Researcher: The target is a DUF35 domain-containing protein from Actinocatenispora.

Target sequence: MSRPAIRYARPRAGDECFICPAAGVPGVGSWWALVVSTVDTLTEGTMYLRVVPLDQVGSADARVHTYFVRLSGLLVRRTV

Starting minibinder: MSARELFKKFRRRLKRMIPRGTKAYRKFRKAMRNLRKLLRQGISPKEFGRALRIETRQIFANDDEEDEDEDEDEDEDED

All structures and binding effects here come from computed models of the complex, with nothing measured.

What does E78L, near the binder's C-terminus, do?

Modeller: Predicted binding is essentially unchanged. Position 78 lies in the binder's acidic tail, where neither the charged glutamate nor the hydrophobic leucine keeps up any contact with the target. The starting design remains the reference, the best design so far, on which each variant is built and against which it is judged.

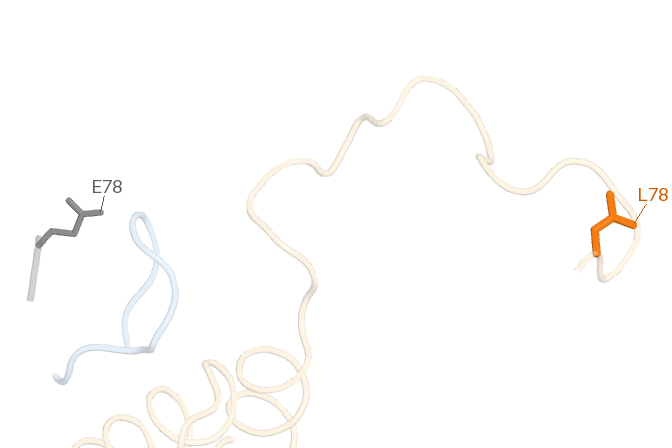
Binder mutation E78L, with the old side chain in gray and the new in orange; target residues, blue in close-ups, are too distant to appear here. The close-ups each come from a single predicted structure, whose polar contacts are dashed; the text counts only contacts that most of the models share.

Researcher: How about N34S+I54A, in helices 2 and 3?

Modeller: The pair brings a large predicted loss. In the reference, binder N34 hydrogen-bonds to the backbone of target D40, and binder I54 rests against the target's aromatic Y48 and F68. The variant has no reliable placement on the target. Serine may be too short to reach that backbone, and alanine may leave the rings uncovered, but their effects cannot be separated.

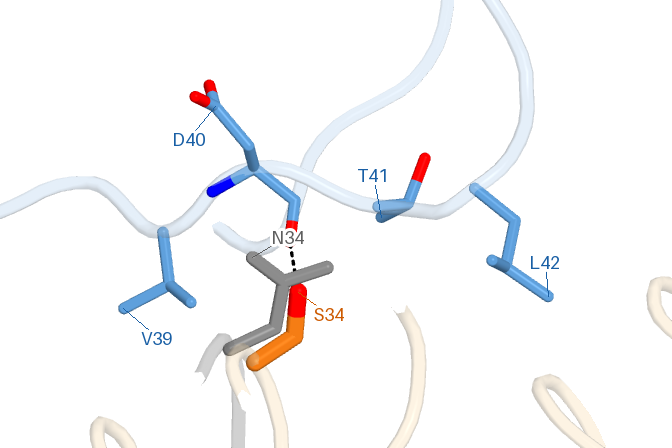
Binder mutation N34S beside target V39, D40, T41 and L42.

Researcher: What happens with Q58K in helix 3?

Modeller: Predicted binding is far weaker. Binder Q58 lies against target L42 and hydrogen-bonds to its backbone and to target T43. With lysine, the binder's position becomes uncertain. An amide can both donate and accept hydrogen bonds, whereas the longer, positively charged lysine only donates, which may suit this target loop poorly.

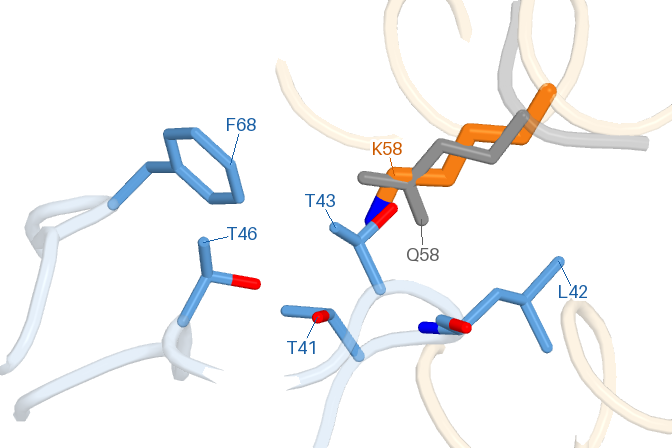
Binder mutation Q58K with target T41, L42, T43, T46 and F68.

Researcher: And A31P, within helix 2?

Modeller: It underperforms badly in silico. Binder A31 touches target L42, while the proline variant yields no dependable binding geometry. Proline lacks the backbone NH that a helix needs for its own hydrogen bonds, so it probably distorts the segment that presents binder N34, K37 and L38 to the target.

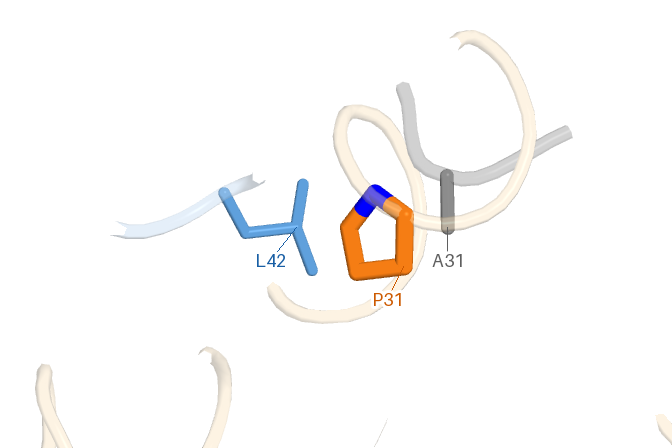
Binder mutation A31P next to target L42.

Researcher: Does E76T change anything?

Modeller: It is predicted to be harmless, with no gain either. Threonine removes a negative charge from the binder's tail, but neither residue has a lasting partner on the target, so the reference stays.

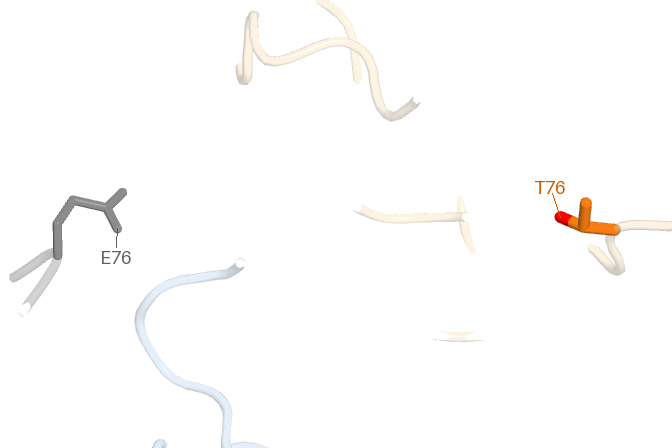
Binder mutation E76T, with no target residue near enough to draw.

Researcher: What about K37W in helix 2?

Modeller: This mutation is predicted to diminish binding sharply. Binder K37 leans on target V39, presumably through the hydrocarbon part of its side chain, and with tryptophan the complex cannot be modelled with confidence. Although valine is a hydrophobic partner, a broad, rigid ring may not fit where a slender, flexible lysine does.

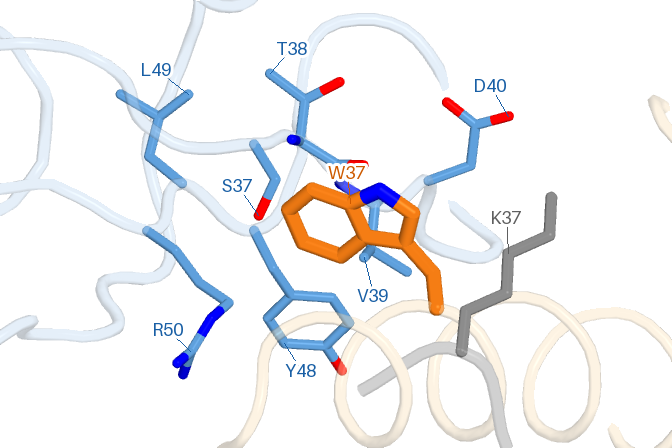
Binder mutation K37W among target residues including S37, V39, Y48 and R50.

Researcher: How does D75E fare?

Modeller: It performs about as well as the reference in silico and is not carried forward. The side chain grows by a methylene and keeps its charge, and this tail position makes no persistent target contact before or after.

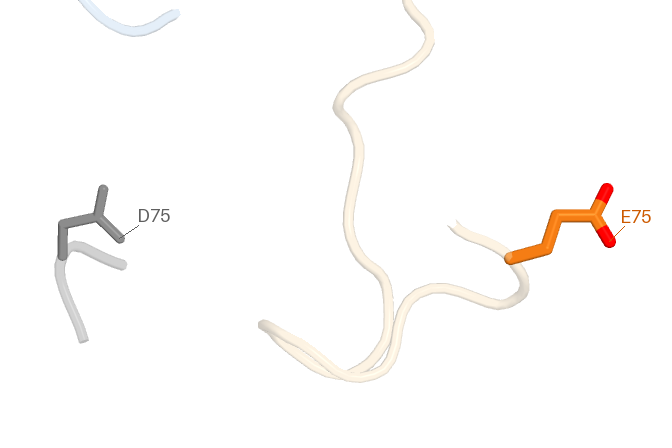
Binder mutation D75E, with no target residue in drawing range.

Researcher: What comes of I43L+E55Q?

Modeller: Together they are predicted to be very harmful. Binder I43, in the loop between helices 2 and 3, touches target T66, while binder E55 in helix 3 lies against target Y48 and hydrogen-bonds to it. The variant finds no well-defined docking position. Leucine branches differently, and glutamine is a weaker acceptor for a tyrosine hydroxyl than glutamate, so either seemingly mild mutation could be responsible.

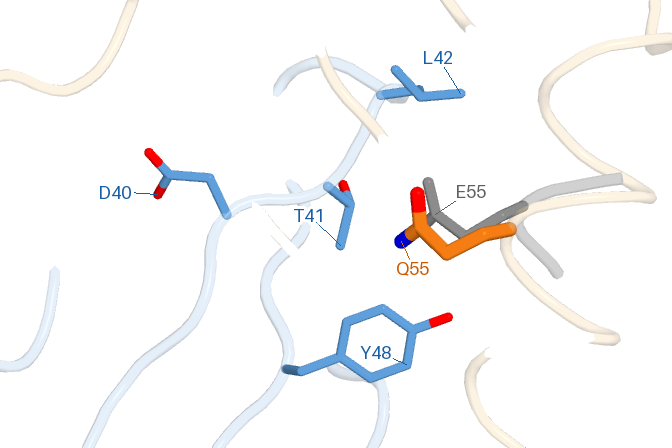
Binder mutation E55Q with target D40, T41, L42 and Y48.

Researcher: And N34R+E70M?

Modeller: Predicted binding is much weaker. In the reference, binder N34 bonds to the backbone of target D40, whereas E70 in the binder's tail only grazes target E44. The variant's placement is too uncertain to assign new contacts. Replacing a compact amide with a long arginine seems the likelier cause, though the pair does not isolate it.

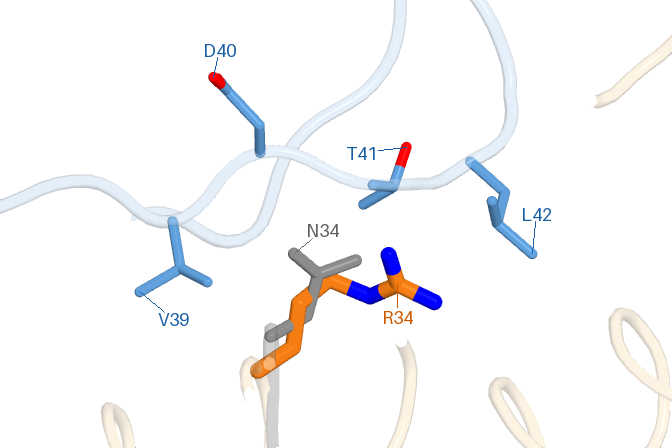
Binder mutation N34R near target V39, D40, T41 and L42.

Researcher: What does Q58T do?

Modeller: It gives a large predicted loss. Where binder Q58 hydrogen-bonds to the target loop at L42 and T43, threonine leaves the whole complex poorly defined. It is still polar, but probably too short to reach the same partners, and its branching close to the backbone is less favorable in a helix.

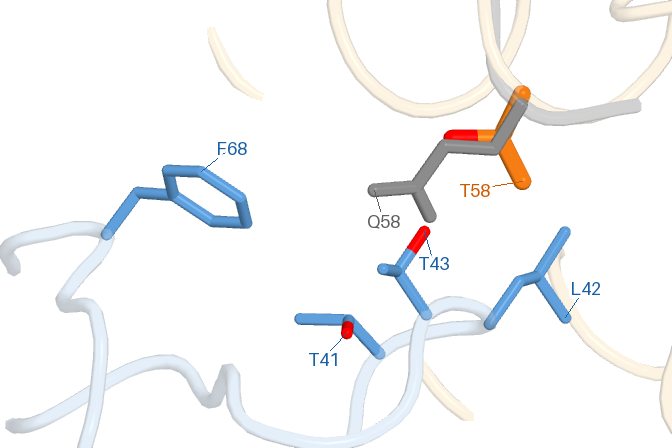
Binder mutation Q58T facing target T41, L42, T43 and F68.

Researcher: How about A31S?

Modeller: This variant outperforms the reference in silico and replaces it. Binder S31 sits against target L42 just as alanine does, and no new hydrogen bond to the target appears there, so the contacts do not explain the gain. Set beside A31P, it suggests that the position suits a small residue that preserves the helical backbone. A31S is carried forward.

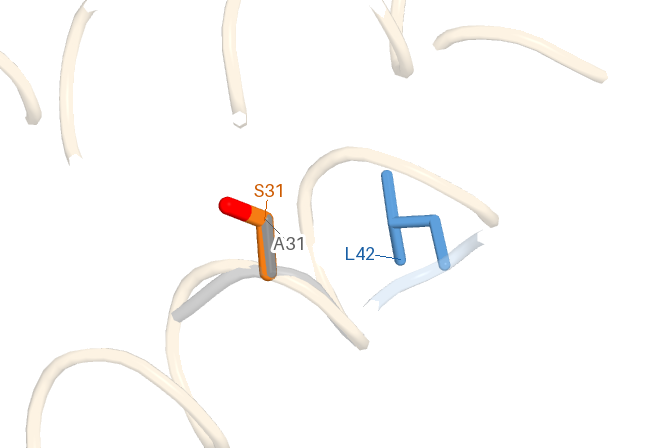
Binder mutation A31S next to target L42.

Researcher: What happens with N34F+I43Q?

Modeller: The combination is predicted to diminish binding greatly. In the reference, binder N34 touches target D40 and bonds to its backbone, and binder I43 meets target T66. No trustworthy arrangement emerges for the variant. Phenylalanine's side chain cannot make that hydrogen bond, and glutamine gives up hydrophobic surface. Each variant replacing N34 fares badly, but each carries another mutation, so the case for asparagine is only suggestive.

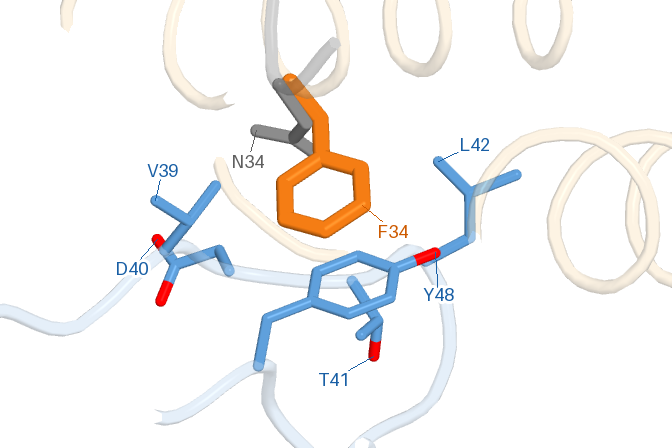
Binder mutation N34F with target V39, D40, T41, L42 and Y48.

Researcher: And K9R in helix 1?

Modeller: There is no appreciable predicted gain or loss. Arginine retains the positive charge, and neither side chain engages the target consistently. The reference keeps its lysine.

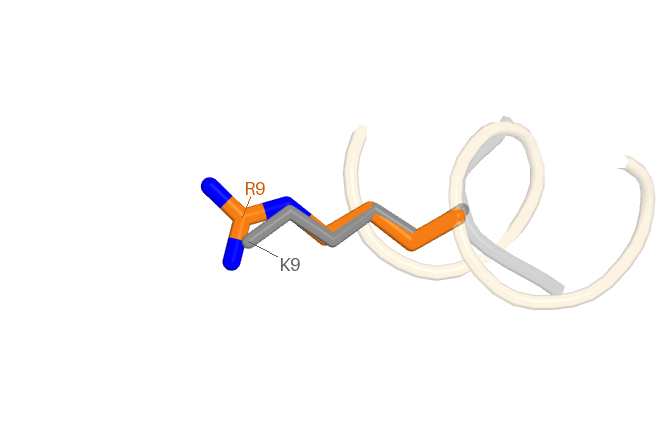
Binder mutation K9R, with no target residue close enough to show.

Researcher: How does E47L in helix 3 fare?

Modeller: It is predicted to be severely harmful. Binder E47 lies against target T66 and hydrogen-bonds to both its backbone and its side chain. The leucine variant has no convincing bound position. A hydrocarbon side chain cannot accept those bonds and might cover the target's polar groups without satisfying them.

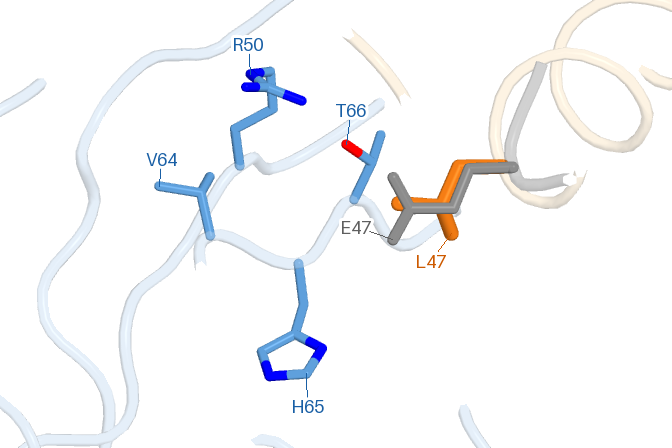
Binder mutation E47L beside target R50, V64, H65 and T66.

Researcher: What about A51V+E66G?

Modeller: The pair is predicted to boost binding. Binder A51 in helix 3 touches target Y48 and hydrogen-bonds to it through its own backbone. V51 still rests on the tyrosine, although that bond is gone. Binder position 66, in the tail, has no stable target contact as either glutamate or glycine. Fuller hydrophobic coverage of the ring by valine is a plausible explanation, but neither mutation is tested alone. Both join A31S in the new reference.

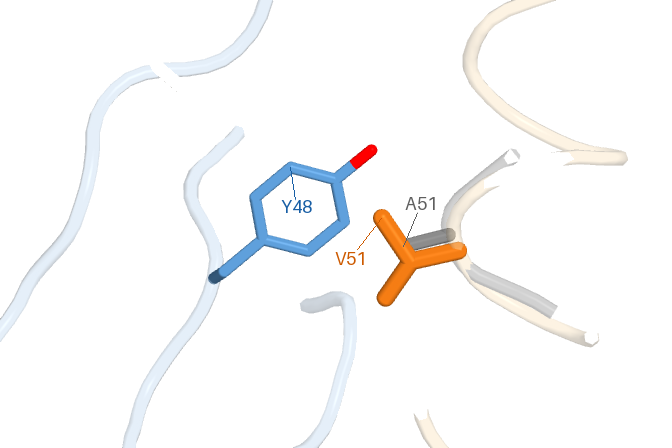
Binder mutation A51V next to target Y48.

Researcher: What does Q58E do on that background?

Modeller: Predicted binding is about the same, and the reference stands. Binder E58 still touches target L42 and hydrogen-bonds to target T43. The bond to the L42 backbone disappears, consistent with glutamate lacking the amide's donor group. Binder E55 also comes into contact with target L42, which may compensate.

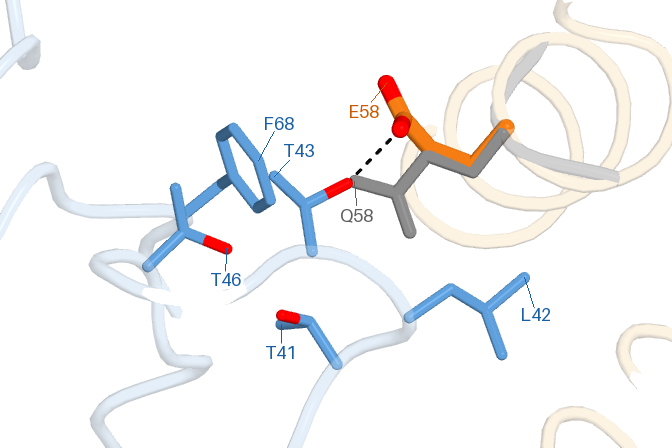
Binder mutation Q58E with target T41, L42, T43, T46 and F68.

Researcher: And Q58V?

Modeller: It underperforms the reference in silico. Valine stays against target L42 but loses the hydrogen bonds to its backbone and to target T43. Binder E55 gains contact with L42, while binder Q41 loses a hydrogen bond to target R50 and binder I54 parts from target Y48. Hydrophobic contact alone seems insufficient here. The loss is milder than with threonine or lysine, though those are judged against a different reference.

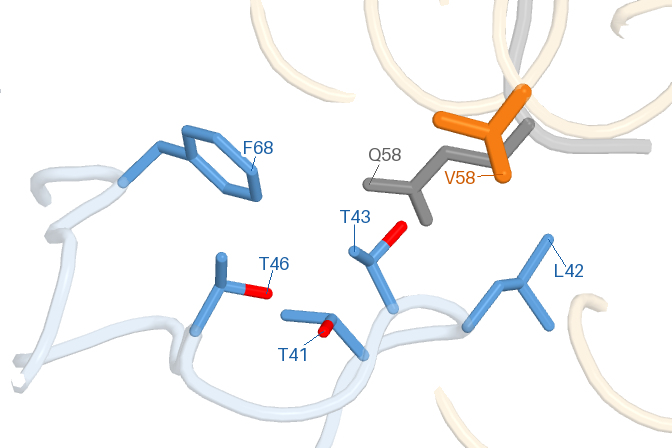
Binder mutation Q58V with target T41, L42, T43, T46 and F68.

Researcher: How about K23R+Q58E?

Modeller: The pair is predicted to be neutral, and neither mutation is kept. Binder position 23 in helix 2 has no regular target partner as lysine or arginine. Binder E58 again retains contact with target L42 and the bond to T43 while losing the backbone bond, and binder E55 again reaches L42. This supports the idea that position 58 needs glutamine's reach and a hydrogen-bond acceptor.

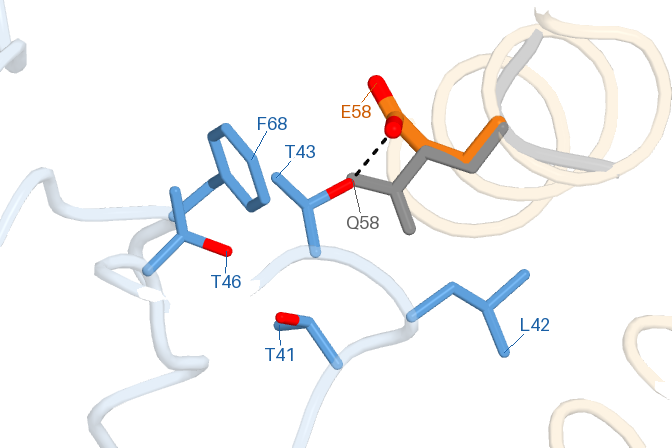
Binder mutation Q58E, from K23R+Q58E, near target T41, L42, T43, T46 and F68.

Researcher: What happens with E47Q?

Modeller: The result is a large predicted loss. Binder E47 nestles against target H65 and T66, bonding to the backbone and side chain of T66, and with glutamine the binder cannot be placed reliably. Glutamine is nearly the same size, but it is uncharged and swaps an accepting oxygen for a donating NH2. Together with E47L, this points to a need for the carboxylate itself.

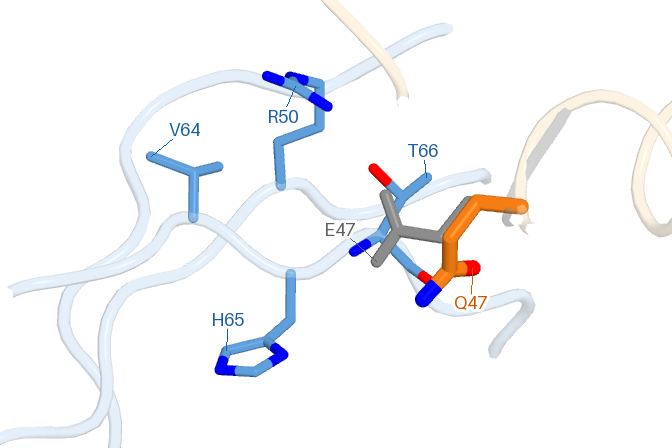
Binder mutation E47Q beside target R50, V64, H65 and T66.

Researcher: Which design is best overall?

Modeller: It is A31S+A51V+E66G, which has a confidently modelled interface and far stronger predicted binding than the starting design.

Its sequence is: MSARELFKKFRRRLKRMIPRGTKAYRKFRKSMRNLRKLLRQGISPKEFGRVLRIETRQIFANDDEGDEDEDEDEDEDED

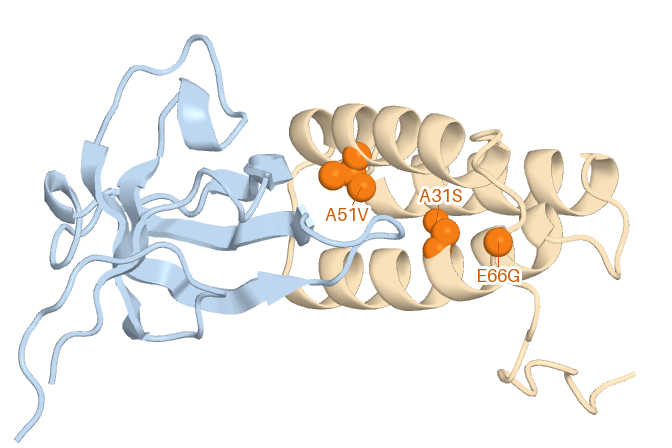
The whole final complex, with the target in pale blue, the binder in pale orange and the side chains that differ from the start as orange spheres.

Researcher: So what does this target want from a binder?

Modeller: The predictions favor helices 2 and 3 lying across the target's strands and its D40 to T43 loop, combining hydrophobic contact with well-placed hydrogen bonds. Target Y48 is central, met by the aliphatic binder residues L38, V51 and I54 and by a hydrogen bond from E55. Binder I54 also covers target F68, K37 and L38 cover target V39, and I43 meets target T66. Target L42 is met by binder K30 and a small residue at 31, with serine preferred to alanine.

Among polar contacts, the models favor glutamate at binder position 47 for target T66, and glutamine or glutamate at 58 for target L42 and T43. The best design also keeps binder N34 for the backbone of target D40, and binder Q41 for target S37 and R50, though neither is tested alone.

The predictions argue against proline at binder position 31, tryptophan at 37, leucine or glutamine at 47, and lysine or short branched residues at 58. Replacing binder N34, I43, I54 or E55 looks risky, on evidence from paired mutations only. Single mutations in helix 1 or the acidic tail, away from the interface, leave predicted binding about where it is.